# Reading an Antibody Interface on a Helix-Turn-Helix Domain

Target, an AraC-type helix-turn-helix (HTH) domain from Zobellia: MLSPSEIMVTSPDQEFLNRVIELLEMNIMDAKFNAESLTSALSMSRSAVYNKFKEYTGLSTGEFIRRFRLKRAKQLLETTDLTVKEILYMSGSNTASYFTKCFKKVYGELPKEYQASRRQEDKATKEALL
Starting design, an antibody Fv with chains VH and VL: VH: DVQLQESGPSLVKPSQTLSLTCSVTGDSIKNFFWSWIRKFPGNRLEYMGYVTFSGSAKYNPSLKSRISITRDTSKNQYYLDLNSVTTEDTATYYCANILLYYWGQGTLVTVSA VL: DIVLTQSPATLSVTPGNSVSLSCRASQSVSDLLHWYQQKSHESPRLLIKYATTLVSGIPSRFSGSGSGTDFTLSINSVETEDFGMYFCQQLGQFPWTFGGGTKLEIK

This is the structural model for those sequences.
């Protein structure tokens, strides 16, 4: 989740979520950066972090990180011609097969299909503006 | 084609801040991650850090709090600031995309009294 | 930090002969290793990405092999434009480090 429009924040503690997003962006390419890493970087107790994630997002810390990585990968597919391997690297994602399965489950298309359809829509939009 | 060009002073005095600009053409910098790398005399390369989609940055721990990498998407530029330089910071500084597929031509910065 | 050790430091070769350049990592980096060429007064140029993948536009006489800790850049039938410095870089663990380089020079 990279943009504010895709996170529903219902409380005044926007500072927590902003800090989480900052830490995830700084460490996104480190595939070993996990829920424990994030909890440690926040300098909060495990239960405090868990409670804030459950309250603000309804997700576990690990599930939030996984979805953040998927959202970053989607953004890269929309804006670049990078290969799936490069996208996995830049998003710190799991193996190609797991990534492809999760991406299709969340976004309805295979990553390469998504990339191709976004490139075609961008081209059509540019031509229409002429 | 993406092109990167470094600019800034070629001579900086010890204890000052080294400030460089990377101008990017051929793509918007908001769409990718961007890097600074330096090459010391004697051919040693050091990855200094990068700036992300949101403008957050990650730095090589060897540079600690001396380094800052920022960007201005309206100018399509990103920046390096290296504080409290010494003669050991004399190097050729390169900007590059994060995957290091596109490099600038490099700019030599000499730190000398 | 992961240390990359390149050998030899200097490699003298007669054009037309083939050479191999070694890069060894202090711990496994899987296939997350790139090879760069840098000629005098130029920026580094990416030759091989992810240990074995030849970059588009790079001559096919260049190839890469290896995984984990031991990597090799091979140049089949060296040409005069191939002389210069060669660096490996690991992308397995930040900070992403470079090897000390191998200078390829005419014999």
């Amino acid at each position: 989740m990279l943009s504010p429009s895709e996170i529903m924040v219902t409380s005044p503690d926007q500072e927590f979520l902003n800090r989480v997003i900052e830490l995830l962006e700084m460490n996104i390419m480190d595939a070993k950066f996990n829920a424990e890493s994030l909890t440690s970087a926040l300098s909060m107790s495990r239960s405090a972090v868990y409670n804030k994630f459950k309250e603000y997002t309804g997700l576990s810390t690990g599930e939030f990180i996984r979805r953040f990585r998927l959202k970053r990968a989607k953004q890269l597919l929309e804006t670049t011609d990078l290969t799936v391997k490069e996208i996995l690297y830049m998003s710190g994602s799991n193996t190609a097969s797991y990534f492809t399965k999760c991406f299709k489950k969340v976004y309805g298309e295979l990553p390469k299909e998504y990339q191709a359809s976004r490139r075609q829509e961008d081209k059509a939009t540019k031509e229409a503006l002429l | 084609d993406v092109q990167l060009q470094e600019s800034g002073p070629s001579l900086v005095k010890p204890s000052q801040t080294l400030s460089l600009t990377c101008s990017v053409t051929g793509d918007s910098i908001k769409n990718f991650f961007w890097s600074w790398i330096r090459k010391f005399p004697g051919n040693r390369l050091e990855y200094m850090g990068y700036v992300t989609f949101s403008g957050s940055a990650k730095y090589n721990p060897s540079l600690k709090s001396r380094i800052s990498i920022t960007r201005d998407t309206s100018k399509n530029q990103y920046y390096l600031d290296l504080n409290s330089v010494t003669t050991e910071d004399t190097a050729t500084y390169y900007c590059a995309n994060i995957l290091l597929y596109y490099w600038g031509q490099g700019t030599l910065v000499t730190v000398s009294a | 930090d992961i240390v990359l050790t390149q050998s030899p430091a200097t490699l003298s070769v007669t054009p037309g002969n083939s050479v191999s350049l070694s890069c060894r990592a202090s711990q496994s980096v899987s296939d997350l290793l790139h090879w760069y060429q840098q000629k005098s007064h130029e920026s580094p140029r990416l030759l091989i990405k992810y240990a074995t993948t030849l970059v588009s536009g790079i001559p096919s006489r260049f190839s890469g092999s290896g995984s984990g800790t031991d990597f090799t850049l091979s140049i089949n039938s060296v040409e005069t434009e191939d002389f210069g410095m060669y660096f490996c870089q690991q992308l397995g663990q930040f900070p992403w480090t470079f090897g000390g380089g191998t200078k390829l020079e005419i014999k």

Structures and rankings here all come from computation; nobody has measured binding. Antibody residues are numbered sequentially along each chain.

The site on the target combines helical residues, including E25, M26, R72, L76, K85, E86, Y89 and M90, with loop residues such as I28, M29, T80 and L82. It is a greasy surface edged with charge. In the starting model, VH F32 and F53 lie against L76, and F32 also reaches T80, L82 and M90. VH Y50, T52, S54 and K58 make hydrogen bonds around E25, M26 and N27. In CDR-H3, I98 and L99 cover the M90 region, while Y101 hydrogen-bonds to E86. VL contributes two salt bridges, D31 with K85 and K49 with E86, and places L32, L91 and W96 against Y89.

## 1. VH L99Y

This replacement puts tyrosine at a CDR-H3 leucine. It is predicted to bind worse, so the starting design remains the best design so far. L99 packs against target E86, Y89 and M90. The model of the variant is too uncertain to show what Y99 touches. A plausible reason is size: the larger aromatic ring may not fit where leucine did.

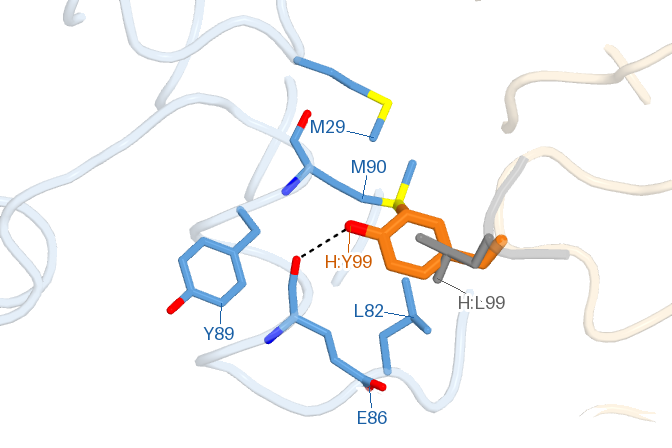
VH L99Y in close-up, old side chain gray and new one orange, with target residues M29, L82, E86, Y89 and M90 in blue. In every panel, a dashed line is a polar contact in that particular model; a bond that most other predictions lack is treated as absent in the text.

## 2. VL L91M

In CDR-L3, methionine replaces leucine. The variant is predicted to bind far better and becomes the best design so far. The listed contacts at this position are the same before and after: a hydrogen bond from the binder's own backbone to target Y89, and side-chain packing on that tyrosine. Methionine's longer, more flexible side chain may suit the aromatic surface better, but the contacts alone do not account for so large a gain.

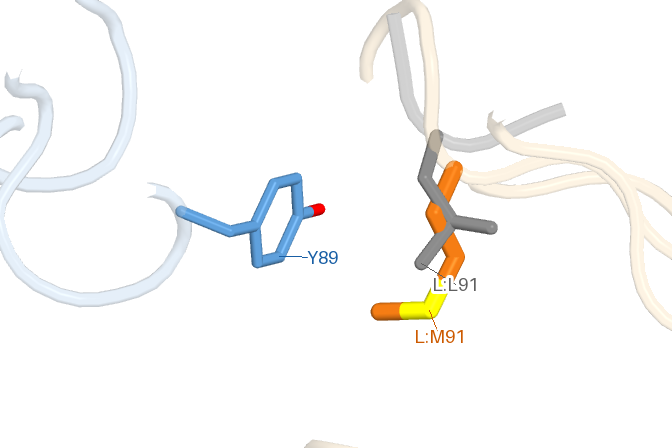
VL L91M beside target residue Y89.

## 3. VH T52V

Valine replaces threonine in CDR-H2, a swap of nearly equal size. Predicted binding is reduced, and the replacement is dropped. Both side chains pack on target E25, and VH F33 even gains contact with M90. What disappears is threonine's hydroxyl, so the likely cost is a purely greasy side chain beside a charged glutamate.

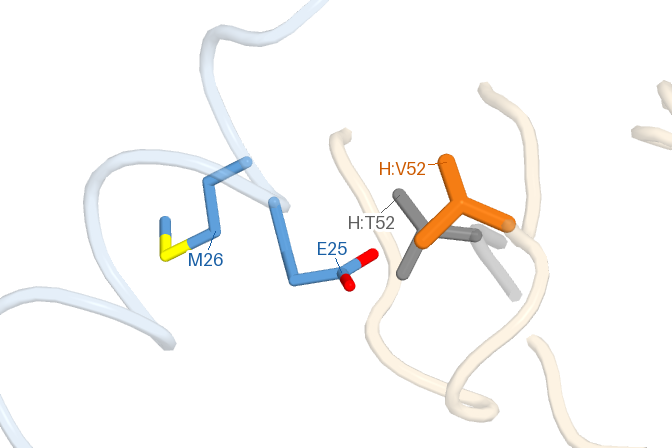
VH T52V with target residues E25 and M26.

## 4. VH K58Y, L99N and L100P with VL M91R

Four replacements arrive together, one in CDR-H2, two in CDR-H3 and one in CDR-L3. The modelled interaction gets much weaker, and the best design so far stands. Beforehand, L99 packs on target L82, E86, Y89 and M90, M91 holds Y89, K58 only grazes M26 and N27, and L100 has no lasting contact. The variant's placement is not reliable enough to give new contacts, and the round cannot divide the blame among the four.

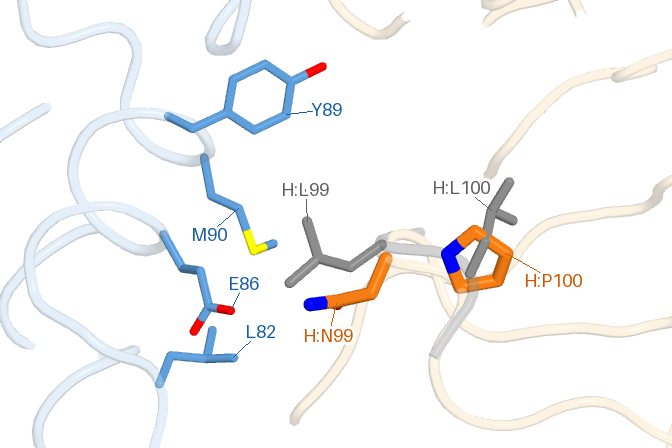
VH L99N and L100P, laid onto the earlier design's pose, with target residues L82, E86, Y89 and M90.

## 5. VL D31E

Glutamate replaces aspartate in CDR-L1, keeping the charge and lengthening the side chain. The variant is predicted to bind far more weakly and is not kept. D31 forms a salt bridge with target K85; E31 instead hydrogen-bonds to Y89. The same charge on a longer side chain apparently fails to preserve the pairing, which suggests that length matters here as well as sign.

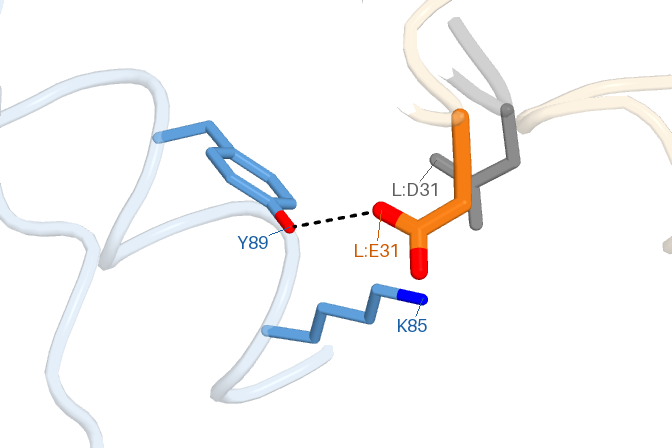
VL D31E with target residues K85 and Y89.

## 6. VH K30R and I98M with VL L32I and Y50Q

This round changes CDR-H1, CDR-H3, CDR-L1 and CDR-L2 at once. Predicted binding is reduced, and none of the four is carried forward. Residue 30 has no steady contact in either form, M98 still packs on target M29 and M90, and I32 still packs on Y89. VL Q50 keeps K85 but loses E86, as a smaller, non-aromatic side chain might. Elsewhere, VH F33 and Y50 lose M29 and VH L99 loses E86, while VL K49 adds packing on E86. No single replacement can be held responsible.

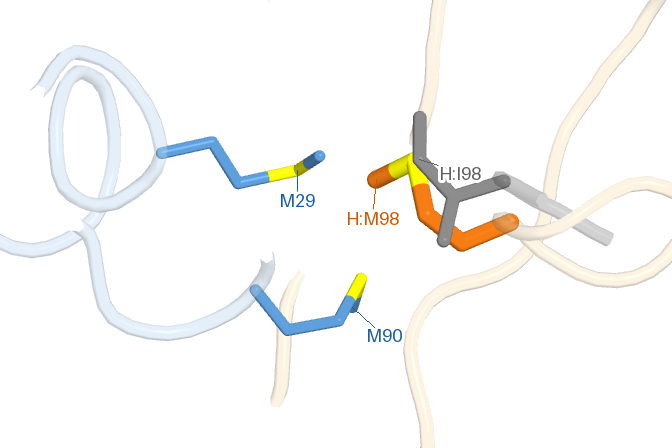
VH I98M with target residues M29 and M90.

## 7. VH L99N

Asparagine replaces the CDR-H3 leucine, this time alone. The result is predicted to be far worse, and L99 stays. The leucine packs on target L82, E86, Y89 and M90; the variant's model is too unsure to give contacts for N99. Asparagine is polar and a poor substitute for leucine against a largely greasy patch, which probably explains the loss. This replacement is damaging by itself, though its share of the loss in round 4 remains unknown.

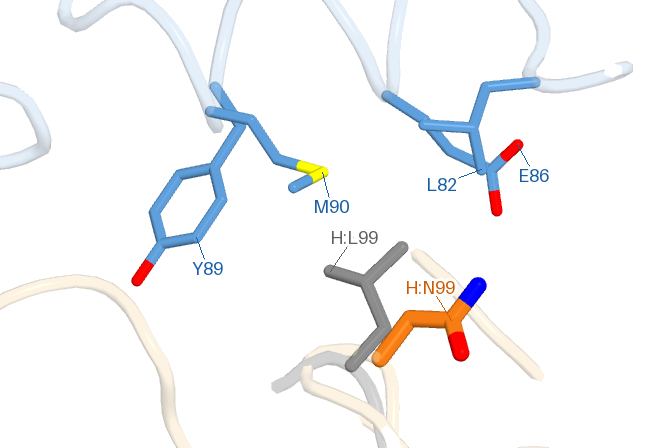
VH L99N with target residues L82, E86, Y89 and M90.

## 8. VH Y50M, F53H, S56W and K58F

All four replacements fall in CDR-H2. Together they are predicted to bind far worse, leaving the best design so far unchanged. Y50 had packed on target M29 and hydrogen-bonded to the backbone of M26, and F53 had covered E25, R72 and L76. S56 and K58 made only marginal contact, with E22 and M26 and with M26 and N27 respectively. No dependable contacts can be read for the variant. The set removes Y50's hydroxyl and adds bulk at S56, but the individual effects cannot be separated.

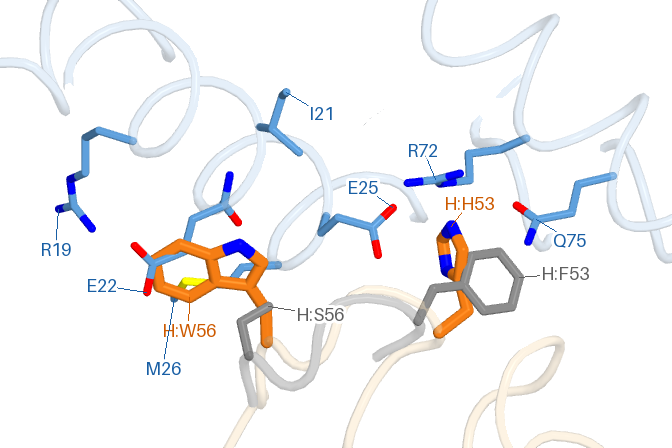
VH F53H and S56W, laid onto the earlier design's pose, with target residues R19, I21, E22, E25, M26, R72 and Q75.

## 9. VH S56R

Arginine replaces a small CDR-H2 serine near two target glutamates. The modelled interaction gets far weaker, and S56 is retained. Yet R56 packs on E22 and forms a salt bridge with E25, where serine had only brushed E22 and M26, and VH F33 gains M90. The contacts therefore do not explain the result. It is a useful caution: a new salt bridge does not guarantee a better predicted interface.

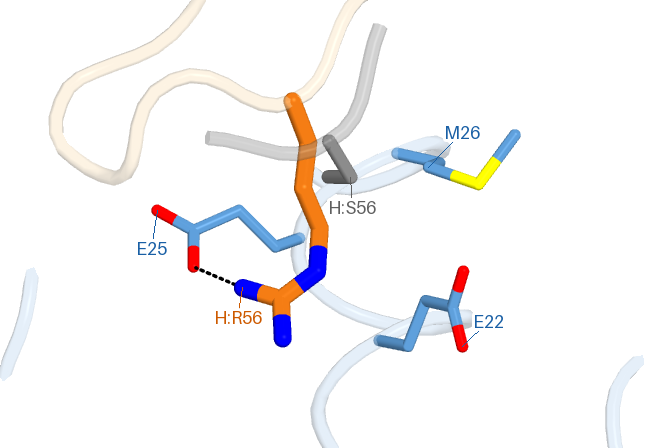
VH S56R with target residues E22, E25 and M26.

## 10. VH F32L, I98M and Y101K with VL M91L

Three heavy-chain replacements are joined by a return to leucine at VL 91. The combination is predicted to bind far worse and is rejected. It alters F32, which packs on target L76, T80, L82 and M90; I98, which packs on M29 and M90; and Y101, which hydrogen-bonds to E86. The new contacts cannot be read with confidence. Round 2 favored methionine over leucine at VL 91, so that reversal may contribute, but its share is unknown.

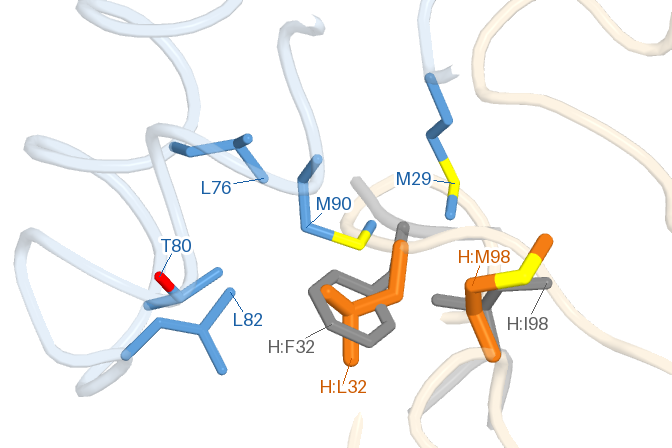
VH F32L and I98M with target residues M29, L76, T80, L82 and M90.

## 11. VH F53L

Leucine replaces phenylalanine in CDR-H2. Predicted binding is essentially unchanged, and F53 remains in the best design so far. F53 packs on target E25, R72 and L76. L53 keeps R72, loses the packing on the other two, and gains a hydrogen bond from its own backbone to E25. That new bond may offset the smaller side chain's lost packing.

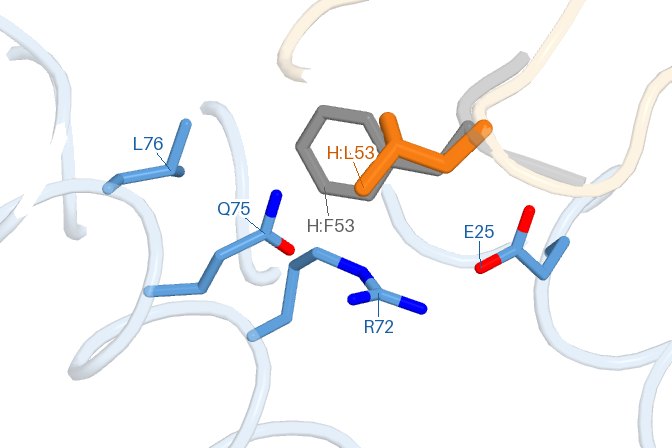
VH F53L with target residues E25, R72, Q75 and L76.

## 12. VH F32N, F53Y, I98T and Y101G

This round spans CDR-H1, CDR-H2 and CDR-H3. The combined variant is predicted to bind better and becomes the best design so far. Y53 packs on target I28, R72, L76 and M90 and hydrogen-bonds to the backbone of M90. In exchange, N32 merely skims L82 and M90, while T98 and G101 have no steady contact, ending Y101's hydrogen bond to E86. Nearby, F33 trades I28 for M90, S56 gains E25, L100 takes up L82 as L99 leaves it, and Y50 loses its bond to M26. The richer contacts at Y53 may outweigh the losses, but the round does not isolate them.

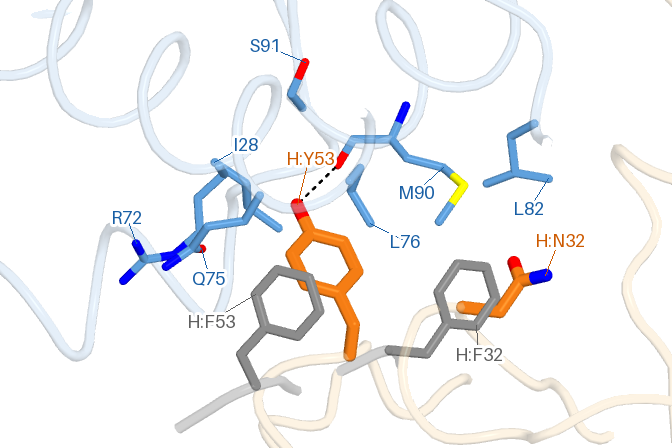
VH F53Y and F32N with target residues I28, R72, Q75, L76, L82, M90 and S91.

## 13. VH L100Y

Tyrosine replaces leucine in CDR-H3. It is predicted to bind far more weakly, so L100 stays. Both residues pack on target L82 and E86, and the contacts give no clear reason for the drop. Tyrosine's extra size may be awkward here, but that is only a possibility.

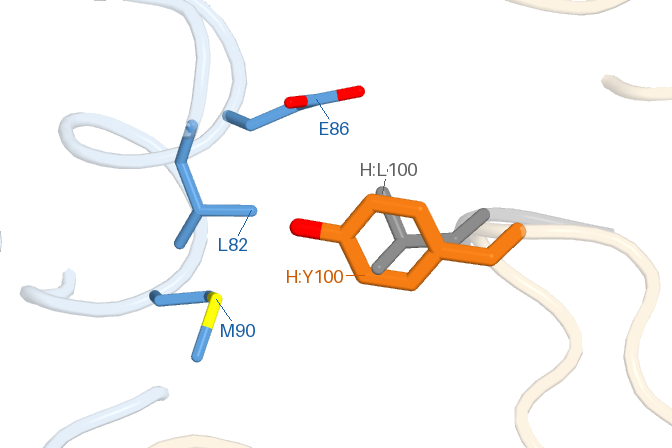
VH L100Y with target residues L82, E86 and M90.

## 14. VH Y53F

Phenylalanine replaces tyrosine, removing just the hydroxyl. Predicted binding is reduced, and Y53 is kept. The ring still packs on target I28, R72, L76 and M90, but the hydrogen bond to the M90 backbone is gone. VH L99 and L100 gain M90, while L99 loses E86. Losing that polar contact is the likeliest cost.

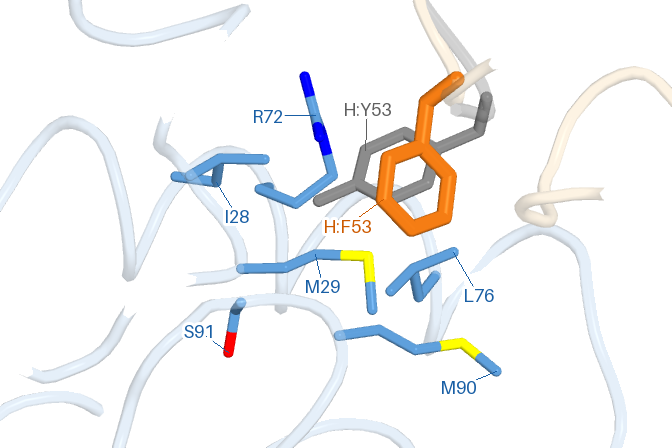
VH Y53F with target residues I28, M29, R72, L76, M90 and S91.

## The final design

The overall best is the round 12 design, which carries VL L91M and VH F32N, F53Y, I98T and Y101G. It is predicted to bind far better than the start, with moderate confidence in its modelled interface.

Final design: VH: DVQLQESGPSLVKPSQTLSLTCSVTGDSIKNNFWSWIRKFPGNRLEYMGYVTYSGSAKYNPSLKSRISITRDTSKNQYYLDLNSVTTEDTATYYCANTLLGYWGQGTLVTVSA VL: DIVLTQSPATLSVTPGNSVSLSCRASQSVSDLLHWYQQKSHESPRLLIKYATTLVSGIPSRFSGSGSGTDFTLSINSVETEDFGMYFCQQMGQFPWTFGGGTKLEIK

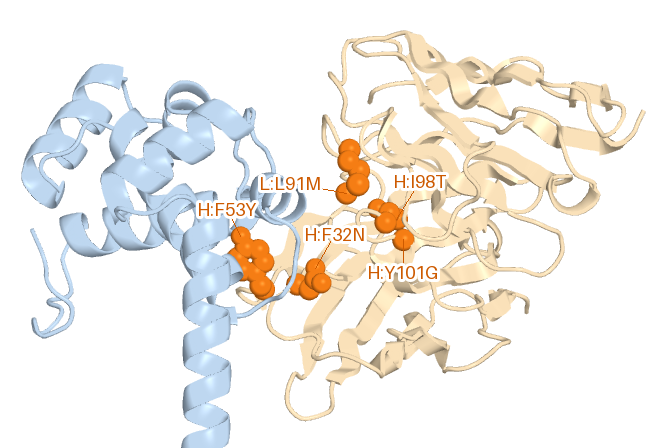
The whole final complex, with the target pale blue, the binder pale orange and the side chains that differ from the start shown as orange spheres.

## What this target wants from a binder

The predictions favor a greasy core with well-placed polar groups around it. At VH 99, leucine is preferred over both tyrosine and asparagine beside target E86 and Y89. At VH 100, leucine is preferred over tyrosine near L82 and E86. VL 91 favors methionine against Y89. VH 53 favors tyrosine, which combines a broad ring over I28, R72, L76 and M90 with a hydrogen bond to the M90 backbone; without the hydroxyl, phenylalanine does worse in the final setting and roughly matched leucine in an earlier one.

Around this core, VL D31 suits K85, and lengthening it to glutamate is best avoided. VH T52 should keep its hydroxyl near E25, and VH S56 is better left as serine than changed to arginine, despite the acidic neighbors. VL K49 pairs with E86 and VL W96 packs on M29 and Y89 in the final model, but neither was tested. VH 32, 98 and 101 tolerate asparagine, threonine and glycine as a set that includes Y53; their separate effects remain unknown.